# A nanobody on the glycine loop of an RNA-binding protein

The most distinctive residue of this site is a glycine. It sits in a loop of the target, the RQC P-site tRNA stabilizing factor from Clostridia, a protein of bacterial ribosome quality control. With no side chain of its own, it leaves its backbone open to a partner. The binder is a nanobody. Structures and outcomes alike are a prediction model's view of the interface, not laboratory findings.

Target sequence: MRLDKFLKVSRIIKRRSVANELCDGGRVAVNGRTAKASYKVEVGDNIVVTIGDRVDSFEVLSTVERPGKEAAALMFKKV

Starting nanobody: EVQLVESGGGLVQAGGSLRLSCVASGINIEKAYMAWYRQPPGNERDWVATIFRDLLFYADSVKGRFTVSRDNAKNTLYLQMNSLEPEDTATYYCWDMKHQIWGQGTLVTVSS

Modelled complex:
Amino acid sequence: MRLDKFLKVSRIIKRRSVANELCDGGRVAVNGRTAKASYKVEVGDNIVVTIGDRVDSFEVLSTVERPGKEAAALMFKKV
Amino acid sequence: EVQLVESGGGLVQAGGSLRLSCVASGINIEKAYMAWYRQPPGNERDWVATIFRDLLFYADSVKGRFTVSRDNAKNTLYLQMNSLEPEDTATYYCWDMKHQIWGQGTLVTVSS
């Protein structure tokens, strides 16, 4: 699953276009390295997102394609 | 304003060690997402290592040889480089993700 899609379907980022812009702006890192929106997310990846003053870190738990709201919240854990 | 100042570069023989420093001002490095990058002569910047809180990540090419650490009292990020190889020759940069800023860089030359 693409990184921008993962951020959107997991509901970490509300809109895919915003997730894409954050990746292109170097605001998203995977396993310590900034990643492009096209990065293929895998289970166990650590994702860091920076928005303004906020820096949040997540571990990827699943990459299901069409999660409902409850399943989306289970795609990651905040670390 | 936020500033990053690298130091500690120099000429070292292969197999040697060097410790780089990045003094930060205008940010609290304890909470910052910070990384080391390097730019070999004539090449693009390559990611080396990252520190964020207690999370540490290293590029495969430097694992086991390089160590990132910080001294919160001095607001300083360190890169300890051991078992240096000629391929480690580069200008090393400190980077802060939040502000998207780089230091001026410090040159490391590893001679065979």
């Amino acid at each position: 699953m693409r990184l921008d899609k993962f951020l959107k379907v997991s509901r970490i980022i509300k809109r895919r276009s915003v997730a894409n812009e954050l990746c292109d702006g170097g605001r998203v890192a995977v396993n310590g390295r900034t990643a492009k929106a096209s990065y293929k997310v895998e289970v166990g990846d650590n994702i860091v997102v920076t928005i303004g003053d906020r820096v949040d870190s997540f571990e990827v738990l699943s990459t299901v394609e069409r999660p409902g709201k409850e399943a989306a919240a289970l795609m990651f854990k905040k670390v | 304003e936020v500033q990053l100042v690298e130091s500690g570069g120099g000429l070292v023989q292969a197999g040697g060690s060097l410790r780089l420093s990045c003094v930060a001002s205008g940010i609290n490095i304890e909470k910052a997402y910070m990384a080391w990058y390097r730019q070999p002569p004539g090449n693009e910047r390559d990611w080396v290592a990252t520190i964020f809180r207690d999370l540490l990540f290293y590029a495969d090419s430097v694992k086991g040889r390089f160590t990132v650490s910080r001294d919160n009292a001095k607001n300083t990020l360190y890169l300890q480089m051991n078992s240096l190889e000629p391929e480690d020759t580069a200008t090393y940069y400190c980077w802060d993700m939040k502000h998207q800023i780089w230091g001026q860089g410090t040159l490391v030359t590893v001679s065979s």

Residues are numbered sequentially along each chain shown, not by an antibody scheme. The glycine is the target's Gly32. In the starting model, the nanobody's Tyr33 (CDR1), Trp47 (framework) and Thr50 (CDR2) all send side-chain hydrogen bonds to its backbone, and the binder's Phe57 (CDR2) lies against it. CDR3 covers the neighboring loop around the target's Arg27. This design is the first baseline; each mutant is compared with the baseline of its moment.

## CDR1 and CDR2 around Gly32

The mutant with edits p.Tyr33Met and p.Phe57Gln is strongly disfavored by the calculation, so the baseline stays. Tyr33 had lain against the target's Ala29, Gly32 and Val48, while Phe57 covered Asn31, Gly32 and Asn46. The model cannot place either replacement reliably. A likely factor is that polar Gln57 gives up the broad apolar ring of Phe.

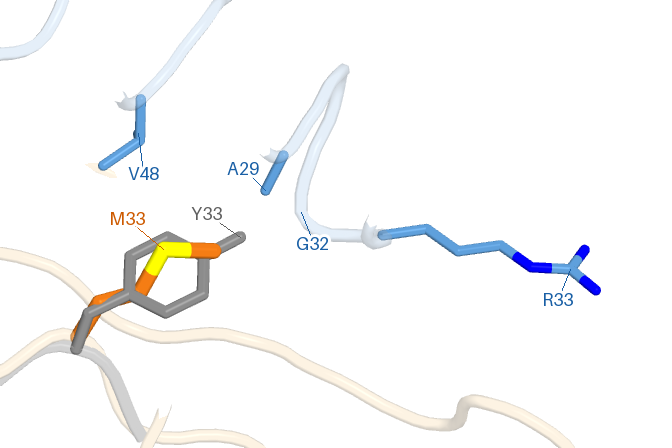
Close-up of p.Tyr33Met near the target's Ala29, Gly32, Arg33 and Val48, with the old side chain gray, the new one orange and target residues blue. Each close-up shows one of several predicted models, with close polar atoms joined by dashes; a bond that most other predictions lack is treated as absent in the text.

The next mutant pairs p.Tyr33Lys with p.Phe57Leu, and it falls far behind in the prediction; the baseline is unchanged. The same two binder positions are involved, and again their new contacts cannot be read with confidence. Leu57 is apolar but has no aromatic ring, which may leave the surface around the target's Gly32 less well covered.

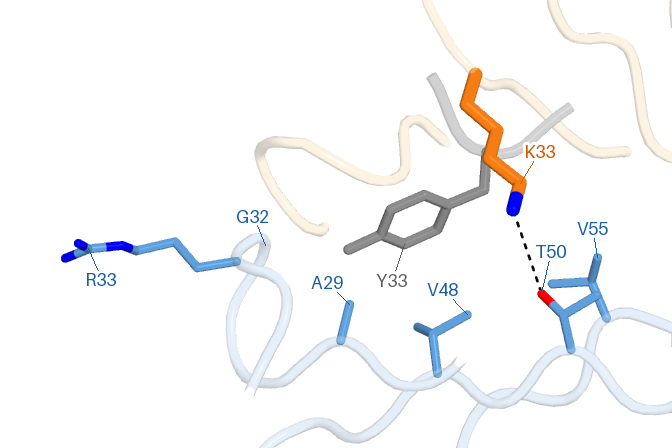
Close-up of p.Tyr33Lys near the target's Ala29, Gly32, Arg33, Val48, Thr50 and Val55.

With p.Arg53Pro and p.Phe57Tyr together, the mutant is predicted to be severely damaging, and neither edit is kept. In CDR2, Arg53 had used its side chain to hydrogen-bond the backbone of the target's Val79. Proline has no polar side-chain group to replace that bond, a plausible part of the loss. Tyr57 keeps the ring and adds a hydroxyl, but its placement is uncertain too.

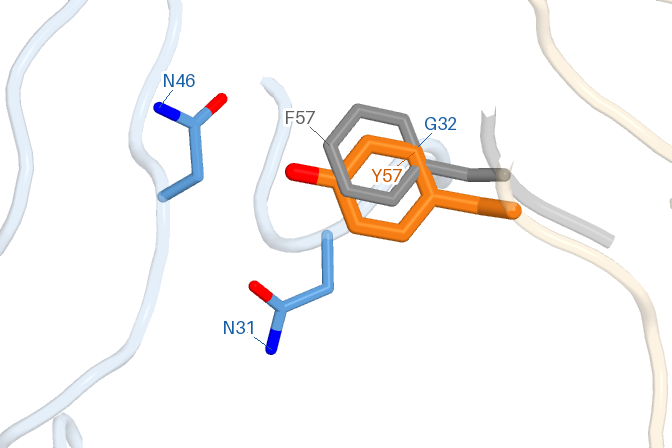
Close-up of p.Phe57Tyr near the target's Asn31, Gly32 and Asn46.

The mutant carrying p.Thr50Val and p.Leu55Ile underperforms badly in silico, leaving the baseline as it was. Thr50 had bonded the backbone of the target's Gly32 through its side chain; Leu55, also in CDR2, only grazed the target's Asn46 and Ser57. Valine is close to threonine in size but lacks the hydroxyl, so it cannot make that hydrogen bond, which probably matters here. No dependable contacts are modelled for either new residue.

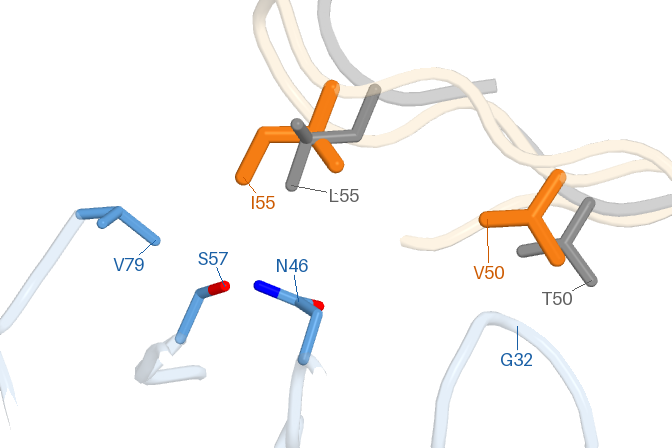
Close-up of p.Thr50Val and p.Leu55Ile near the target's Gly32, Asn46, Ser57 and Val79.

Edits p.Tyr33Gln and p.Phe57Arg give a mutant that comes out far behind in the prediction, and the baseline holds. Both aromatic side chains beside the target's Gly32 are replaced by polar ones, and the model settles on no clear position for them. The positive charge of Arg57, where an apolar ring had been, is a reasonable suspect.

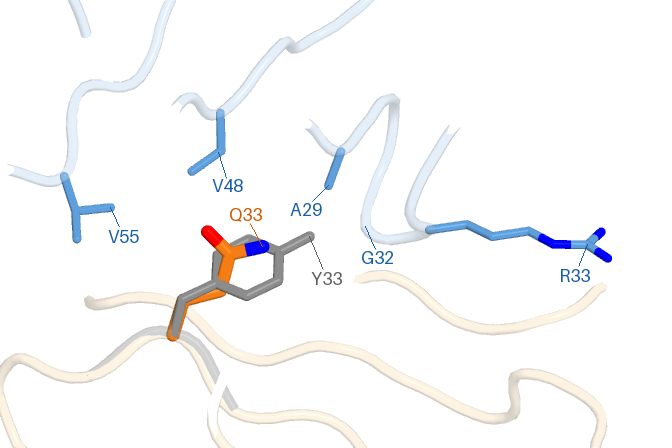
Close-up of p.Tyr33Gln, laid onto the earlier design's pose, near the target's Ala29, Gly32, Arg33, Val48 and Val55.

## From Arg53 and Lys98 to the target's strands

The mutant with p.Arg53Gln and p.Lys98Arg is disfavored by the calculation, plainly rather than drastically, and is not carried forward. The CDR3 residue Lys98 had formed a salt bridge with the target's Asp53, lain against its Thr50 and bonded Arg27 through its own backbone. Arginine keeps the charge but is bulkier, which may fit less well. The uncertain pose does not show which edit costs more.

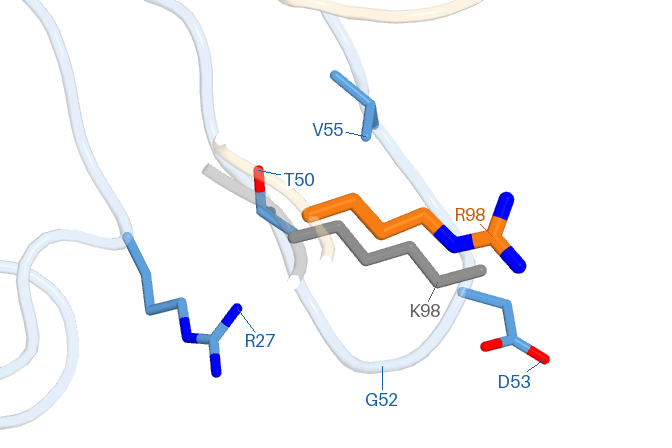
Close-up of p.Lys98Arg near the target's Arg27, Thr50, Gly52, Asp53 and Val55.

Next come p.Thr50His and p.Leu55Gln, a mutant predicted to be severely damaging; the baseline remains. Histidine is much larger than the threonine that had sat against the target's Gly32, so crowding is a possible cause. Gln55 replaces a side chain that had touched the target only marginally. Neither residue is confidently placed, so its own effect stays hidden.

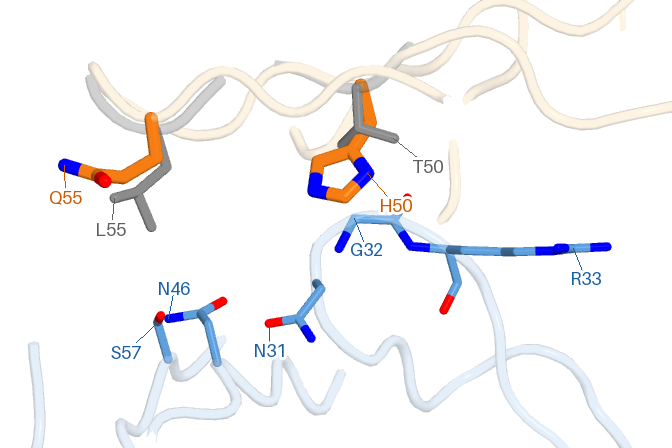
Close-up of p.Thr50His and p.Leu55Gln, laid onto the earlier design's pose, near the target's Asn31, Gly32, Arg33, Asn46 and Ser57.

The mutant combining p.Phe52Tyr and p.Lys98Gln outperforms in silico, and both edits enter the baseline. Phe52, in CDR2, had rested on the target's Val55 and Ser57; Tyr52 keeps only Val55. Gln98 gives up the salt bridge to the target's Asp53, yet keeps its backbone bond to Arg27 and lies against Thr50 and Val55. The binder's Met97 also reaches the target's Ala29. Losing an ion pair would not suggest a gain, and the contacts do not fully explain it.

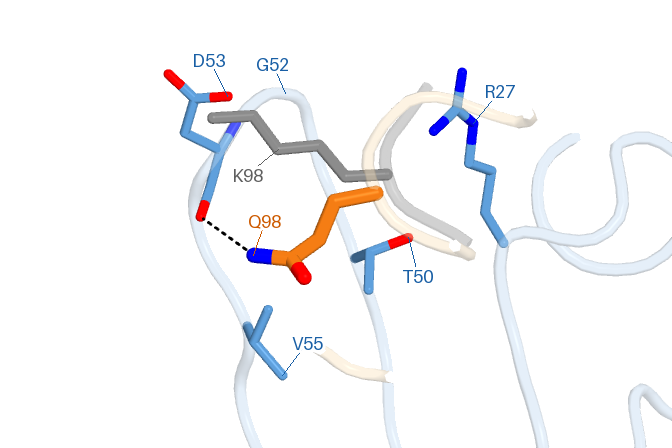
Close-up of p.Lys98Gln near the target's Arg27, Thr50, Gly52, Asp53 and Val55.

With p.Tyr33Pro and p.Leu55Gln, the mutant is favored by the calculation and becomes the baseline. Pro33 leaves the target's Gly32 and settles against Val55. Gln55 now hydrogen-bonds the target's Asn46 and Ser57, a match of polar groups that may contribute to the gain. Elsewhere, Tyr52 regains contact with the target's Ser57 and the Gln98 side chain bonds the backbone of Gly52, while Met97 loses a backbone bond to Arg27. The two edits are not separated.

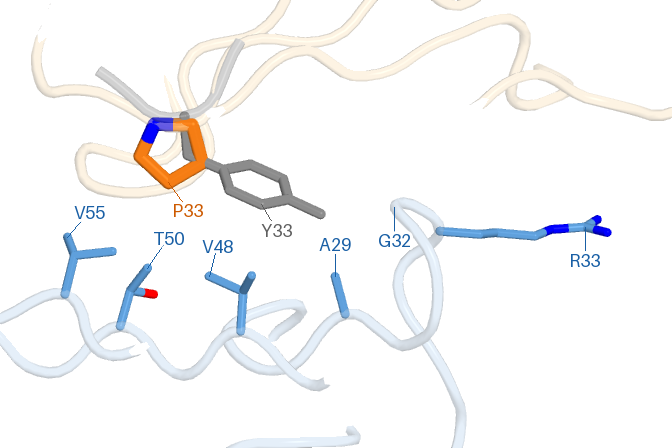
Close-up of p.Tyr33Pro near the target's Ala29, Gly32, Arg33, Val48, Thr50 and Val55.

The edits p.Ile29Val and p.Thr50Ser make a mutant that comes out ahead in the prediction, and both are carried forward. Position 29, in CDR1, has no steady target contact before or after. Ser50 retains the hydroxyl, and with it the hydrogen bond to the backbone of the target's Gly32. That accounts for a preserved contact, not for an improvement, whose source the interface does not reveal.

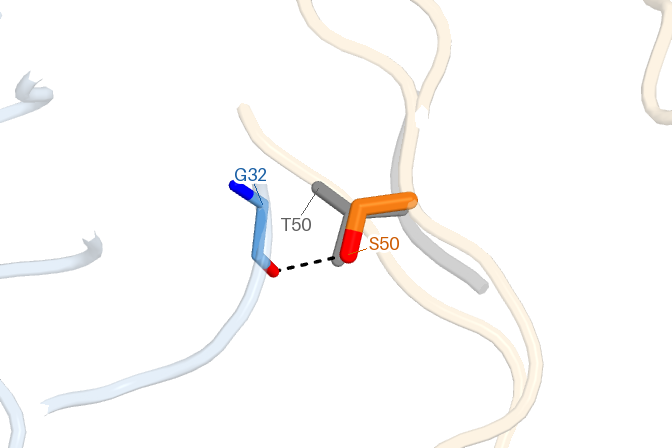
Close-up of p.Thr50Ser near the target's Gly32.

## The CDR2 edge and the Gly26–Arg27 loop

The mutant bearing p.Gln55Glu and p.Gln100Ala is strongly disfavored by the calculation, and the baseline stands. Gln100, in CDR3, had bonded the backbone of the target's Gly26 through its side chain while lying against Arg27. Alanine cannot make that polar contact, which likely hurts. Glu55 also swaps a neutral amide for a negative charge, but no reliable pose shows how it behaves.

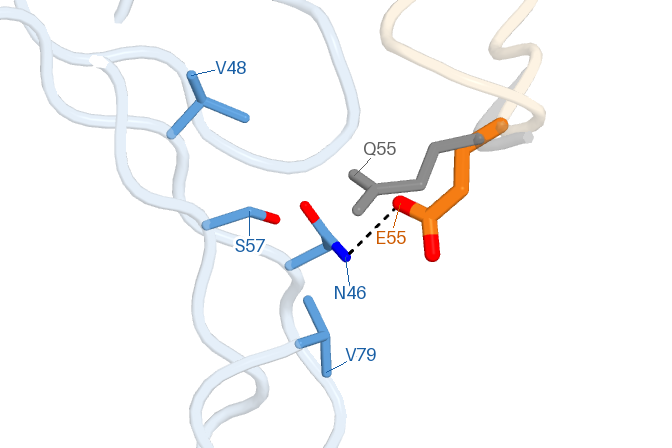
Close-up of p.Gln55Glu near the target's Asn46, Val48, Ser57 and Val79.

The mutant with p.Ser50Leu and p.Gln55Tyr is predicted to be damaging, by a plain margin, so neither edit is retained. Leu50 still touches the target's Gly32 but has no polar group with which to bond its backbone, a probable cost. Tyr55 drops the hydrogen bonds to the target's Asn46 and Ser57 and moves onto Val79. An added contact between Tyr52 and the target's Val48 does not offset these changes.

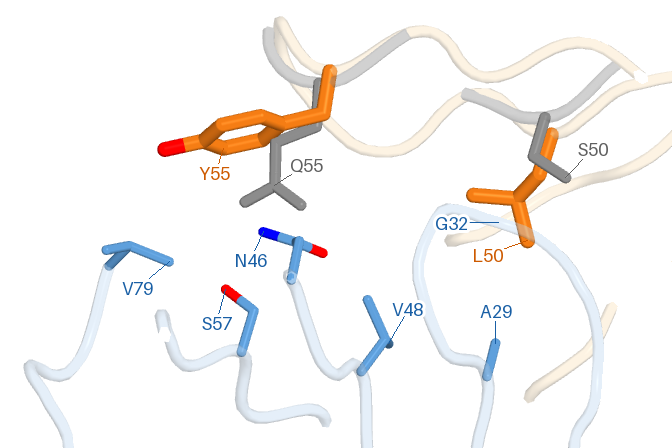
Close-up of p.Ser50Leu and p.Gln55Tyr near the target's Ala29, Gly32, Asn46, Val48, Ser57 and Val79.

Edits p.Ser50Gly and p.Met97Ala yield a mutant that underperforms badly in silico; the baseline is kept. Met97, in CDR3, had spread over the target's Arg27, Val28, Ala29 and Thr50. Both edits trim side chains, so lost contact surface is a fair inference, along with the hydroxyl of Ser50. The resulting pose is too uncertain to divide the blame.

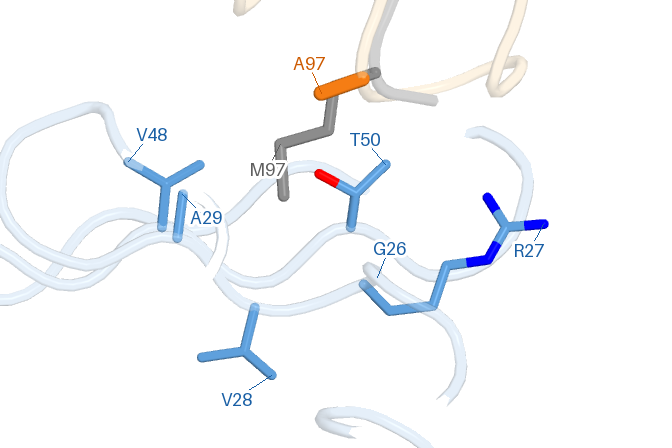
Close-up of p.Met97Ala near the target's Gly26, Arg27, Val28, Ala29, Val48 and Thr50.

## Aromatic rings and the CDR3 tip

The mutant joining p.Phe57Leu to p.His99Thr falls far behind in the prediction and leaves the baseline unchanged. Leu57 still covers the target's Asn31 and Gly32 but loses Asn46, consistent with a smaller, non-aromatic side chain. His99 had only brushed the target's Arg27, and Thr99 makes no steady contact. Tyr52 gains the target's Val48 and Gln98 gains Thr50, without rescuing the result.

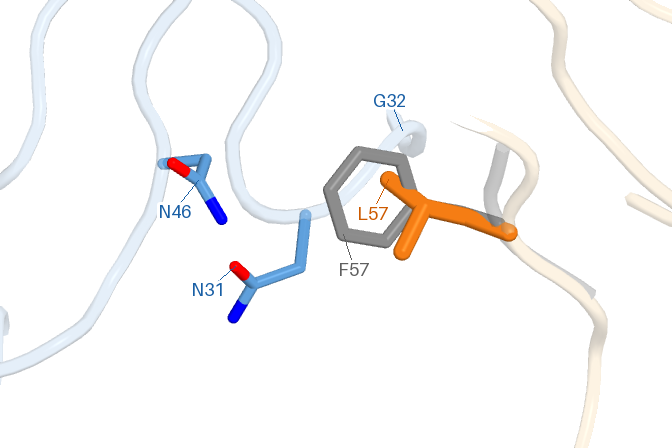
Close-up of p.Phe57Leu near the target's Asn31, Gly32 and Asn46.

With p.Pro33Gln and p.Phe57Tyr, the mutant is predicted to be severely damaging, and the baseline persists. Tyr57 does gain a hydrogen bond to the target's Asn46, but Gln55 loses its own bond there. Trp47 gives up its bond to the backbone of Gly32, Met97 leaves Thr50, and Gln33 has only fleeting contact with the target. New contacts from Tyr52 to Val48 and Gln98 to Thr50 are not enough. The added hydroxyl at position 57 may disturb an apolar fit.

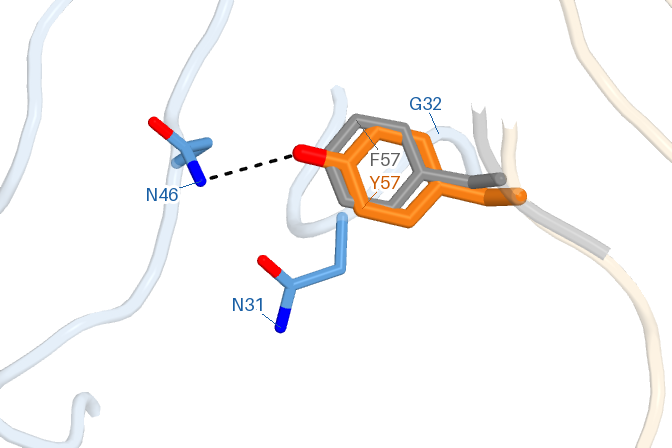
Close-up of p.Phe57Tyr near the target's Asn31, Gly32 and Asn46.

The mutant with p.Pro33Glu and p.Gln100Asp is strongly disfavored by the calculation, so the baseline does not move. Asp100 places a negative charge near the target's Arg27, which might look attractive, but it is shorter than Gln and lacks the amide that had bonded the backbone of Gly26. That loss is a plausible cause, though Glu33 changes at the same time and neither side chain is placed reliably.

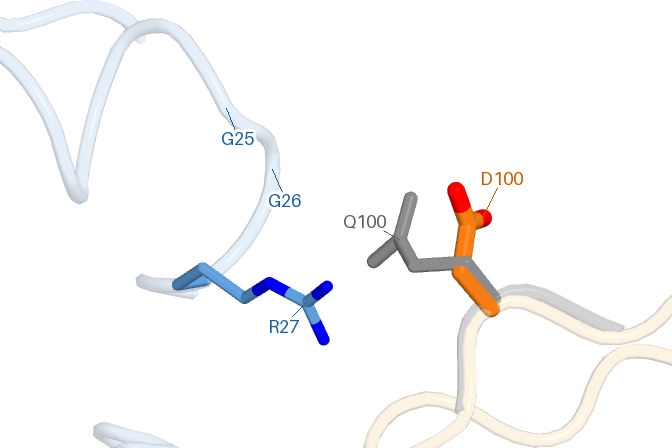
Close-up of p.Gln100Asp, laid onto the earlier design's pose, near the target's Gly25, Gly26 and Arg27.

Edits p.Tyr52Leu and p.Phe57Glu produce a mutant that comes out far behind in the prediction; neither is adopted. Both CDR2 rings disappear at once, the one on the target's Val55 and Ser57 and the one over Asn31, Gly32 and Asn46. A charged Glu57 in place of an apolar ring probably contributes. No trustworthy new contacts are modelled.

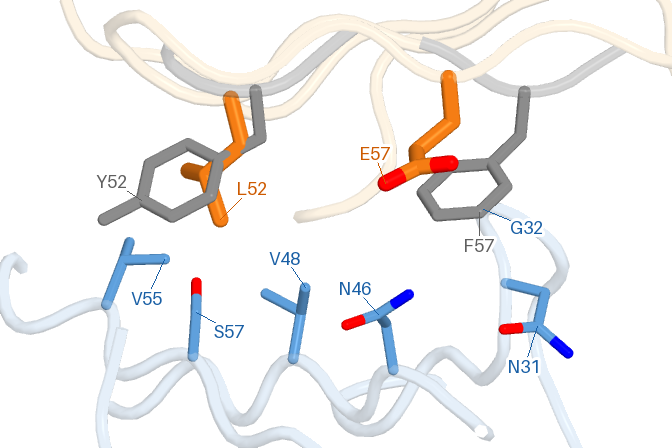
Close-up of p.Tyr52Leu and p.Phe57Glu near the target's Asn31, Gly32, Asn46, Val48, Val55 and Ser57.

The mutant carrying p.Pro33Ala and p.Gln100Leu underperforms badly in silico, and the baseline stays. Ala33 still meets the target's Val55. Leu100 remains on Arg27 but, being apolar, cannot hydrogen-bond the backbone of Gly26, a likely weakness. Tyr52 shifts from the target's Val55 and Ser57 to Ala29 and Gly32, even bonding the backbone of Gly32, while Gln55 loses Asn46.

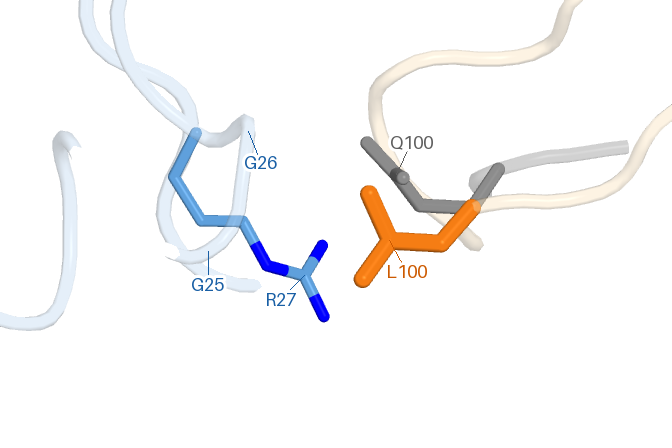
Close-up of p.Gln100Leu near the target's Gly25, Gly26 and Arg27.

With p.Tyr52Phe and p.Gln100Glu, the mutant is predicted to be severely damaging, and the baseline is retained. Phe52 keeps the target's Val55 and Ser57 and adds Val48, so lost packing there is not the explanation. Glu100 stays on the target's Arg27 but loses the bond to the backbone of Gly26, the more probable cause. Met97 regains its backbone bond to Arg27, to no visible benefit.

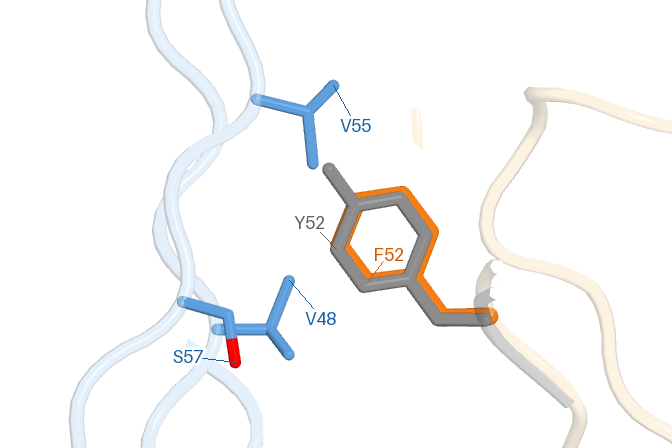
Close-up of p.Tyr52Phe near the target's Val48, Val55 and Ser57.

## The best design

The best design is the baseline that took in p.Ile29Val and p.Thr50Ser, on top of p.Phe52Tyr, p.Lys98Gln, p.Tyr33Pro and p.Leu55Gln. The calculation favors it by a large margin over the starting nanobody, and its modelled interface is confident.

Final nanobody: EVQLVESGGGLVQAGGSLRLSCVASGINVEKAPMAWYRQPPGNERDWVASIYRDQLFYADSVKGRFTVSRDNAKNTLYLQMNSLEPEDTATYYCWDMQHQIWGQGTLVTVSS

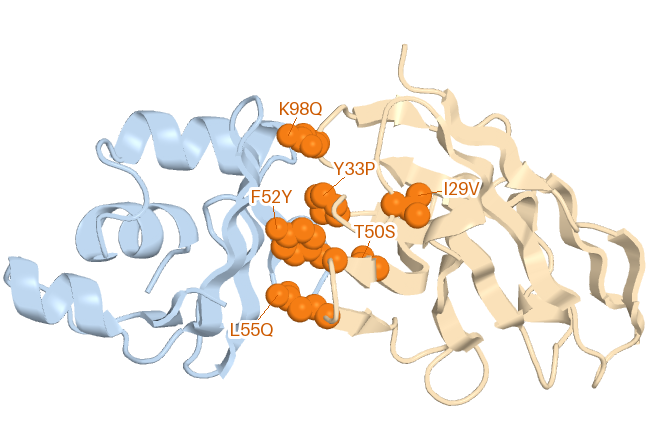
The whole final complex, target pale blue and binder pale orange, with the side chains that differ from the start as orange spheres.

## What this target wants from a binder

Around the target's Gly32, the predictions favor a small hydroxyl side chain at binder position 50: threonine and then serine hold the backbone bond, whereas valine, histidine, leucine and glycine all appear in disfavored mutants. Trp47, never edited, supplies a second bond there. Position 57 favors phenylalanine; no polar, charged, leucine or tyrosine replacement is kept, though each was tried with a partner edit.

At position 55, a neutral glutamine suits the target's polar Asn46 and Ser57, provided its neighbors fit, since it also appears in a disfavored mutant beside His50. Position 52 favors an aromatic residue on Val55 and Ser57; tyrosine over phenylalanine is only a tentative preference. Proline at 33 is part of the best design, but its own contribution is unproven.

In CDR3, Gln100 looks important for its side-chain bond to the backbone of Gly26: alanine, leucine, aspartate and glutamate all coincide with large predicted losses, always alongside another edit. Met97 offers broad apolar cover, and Gln98 shows that a salt bridge to Asp53 is not essential in the model. The predictions advise against charge at position 57, against bulk at position 50, and against trading the Gln100 amide for an acid aimed at Arg27.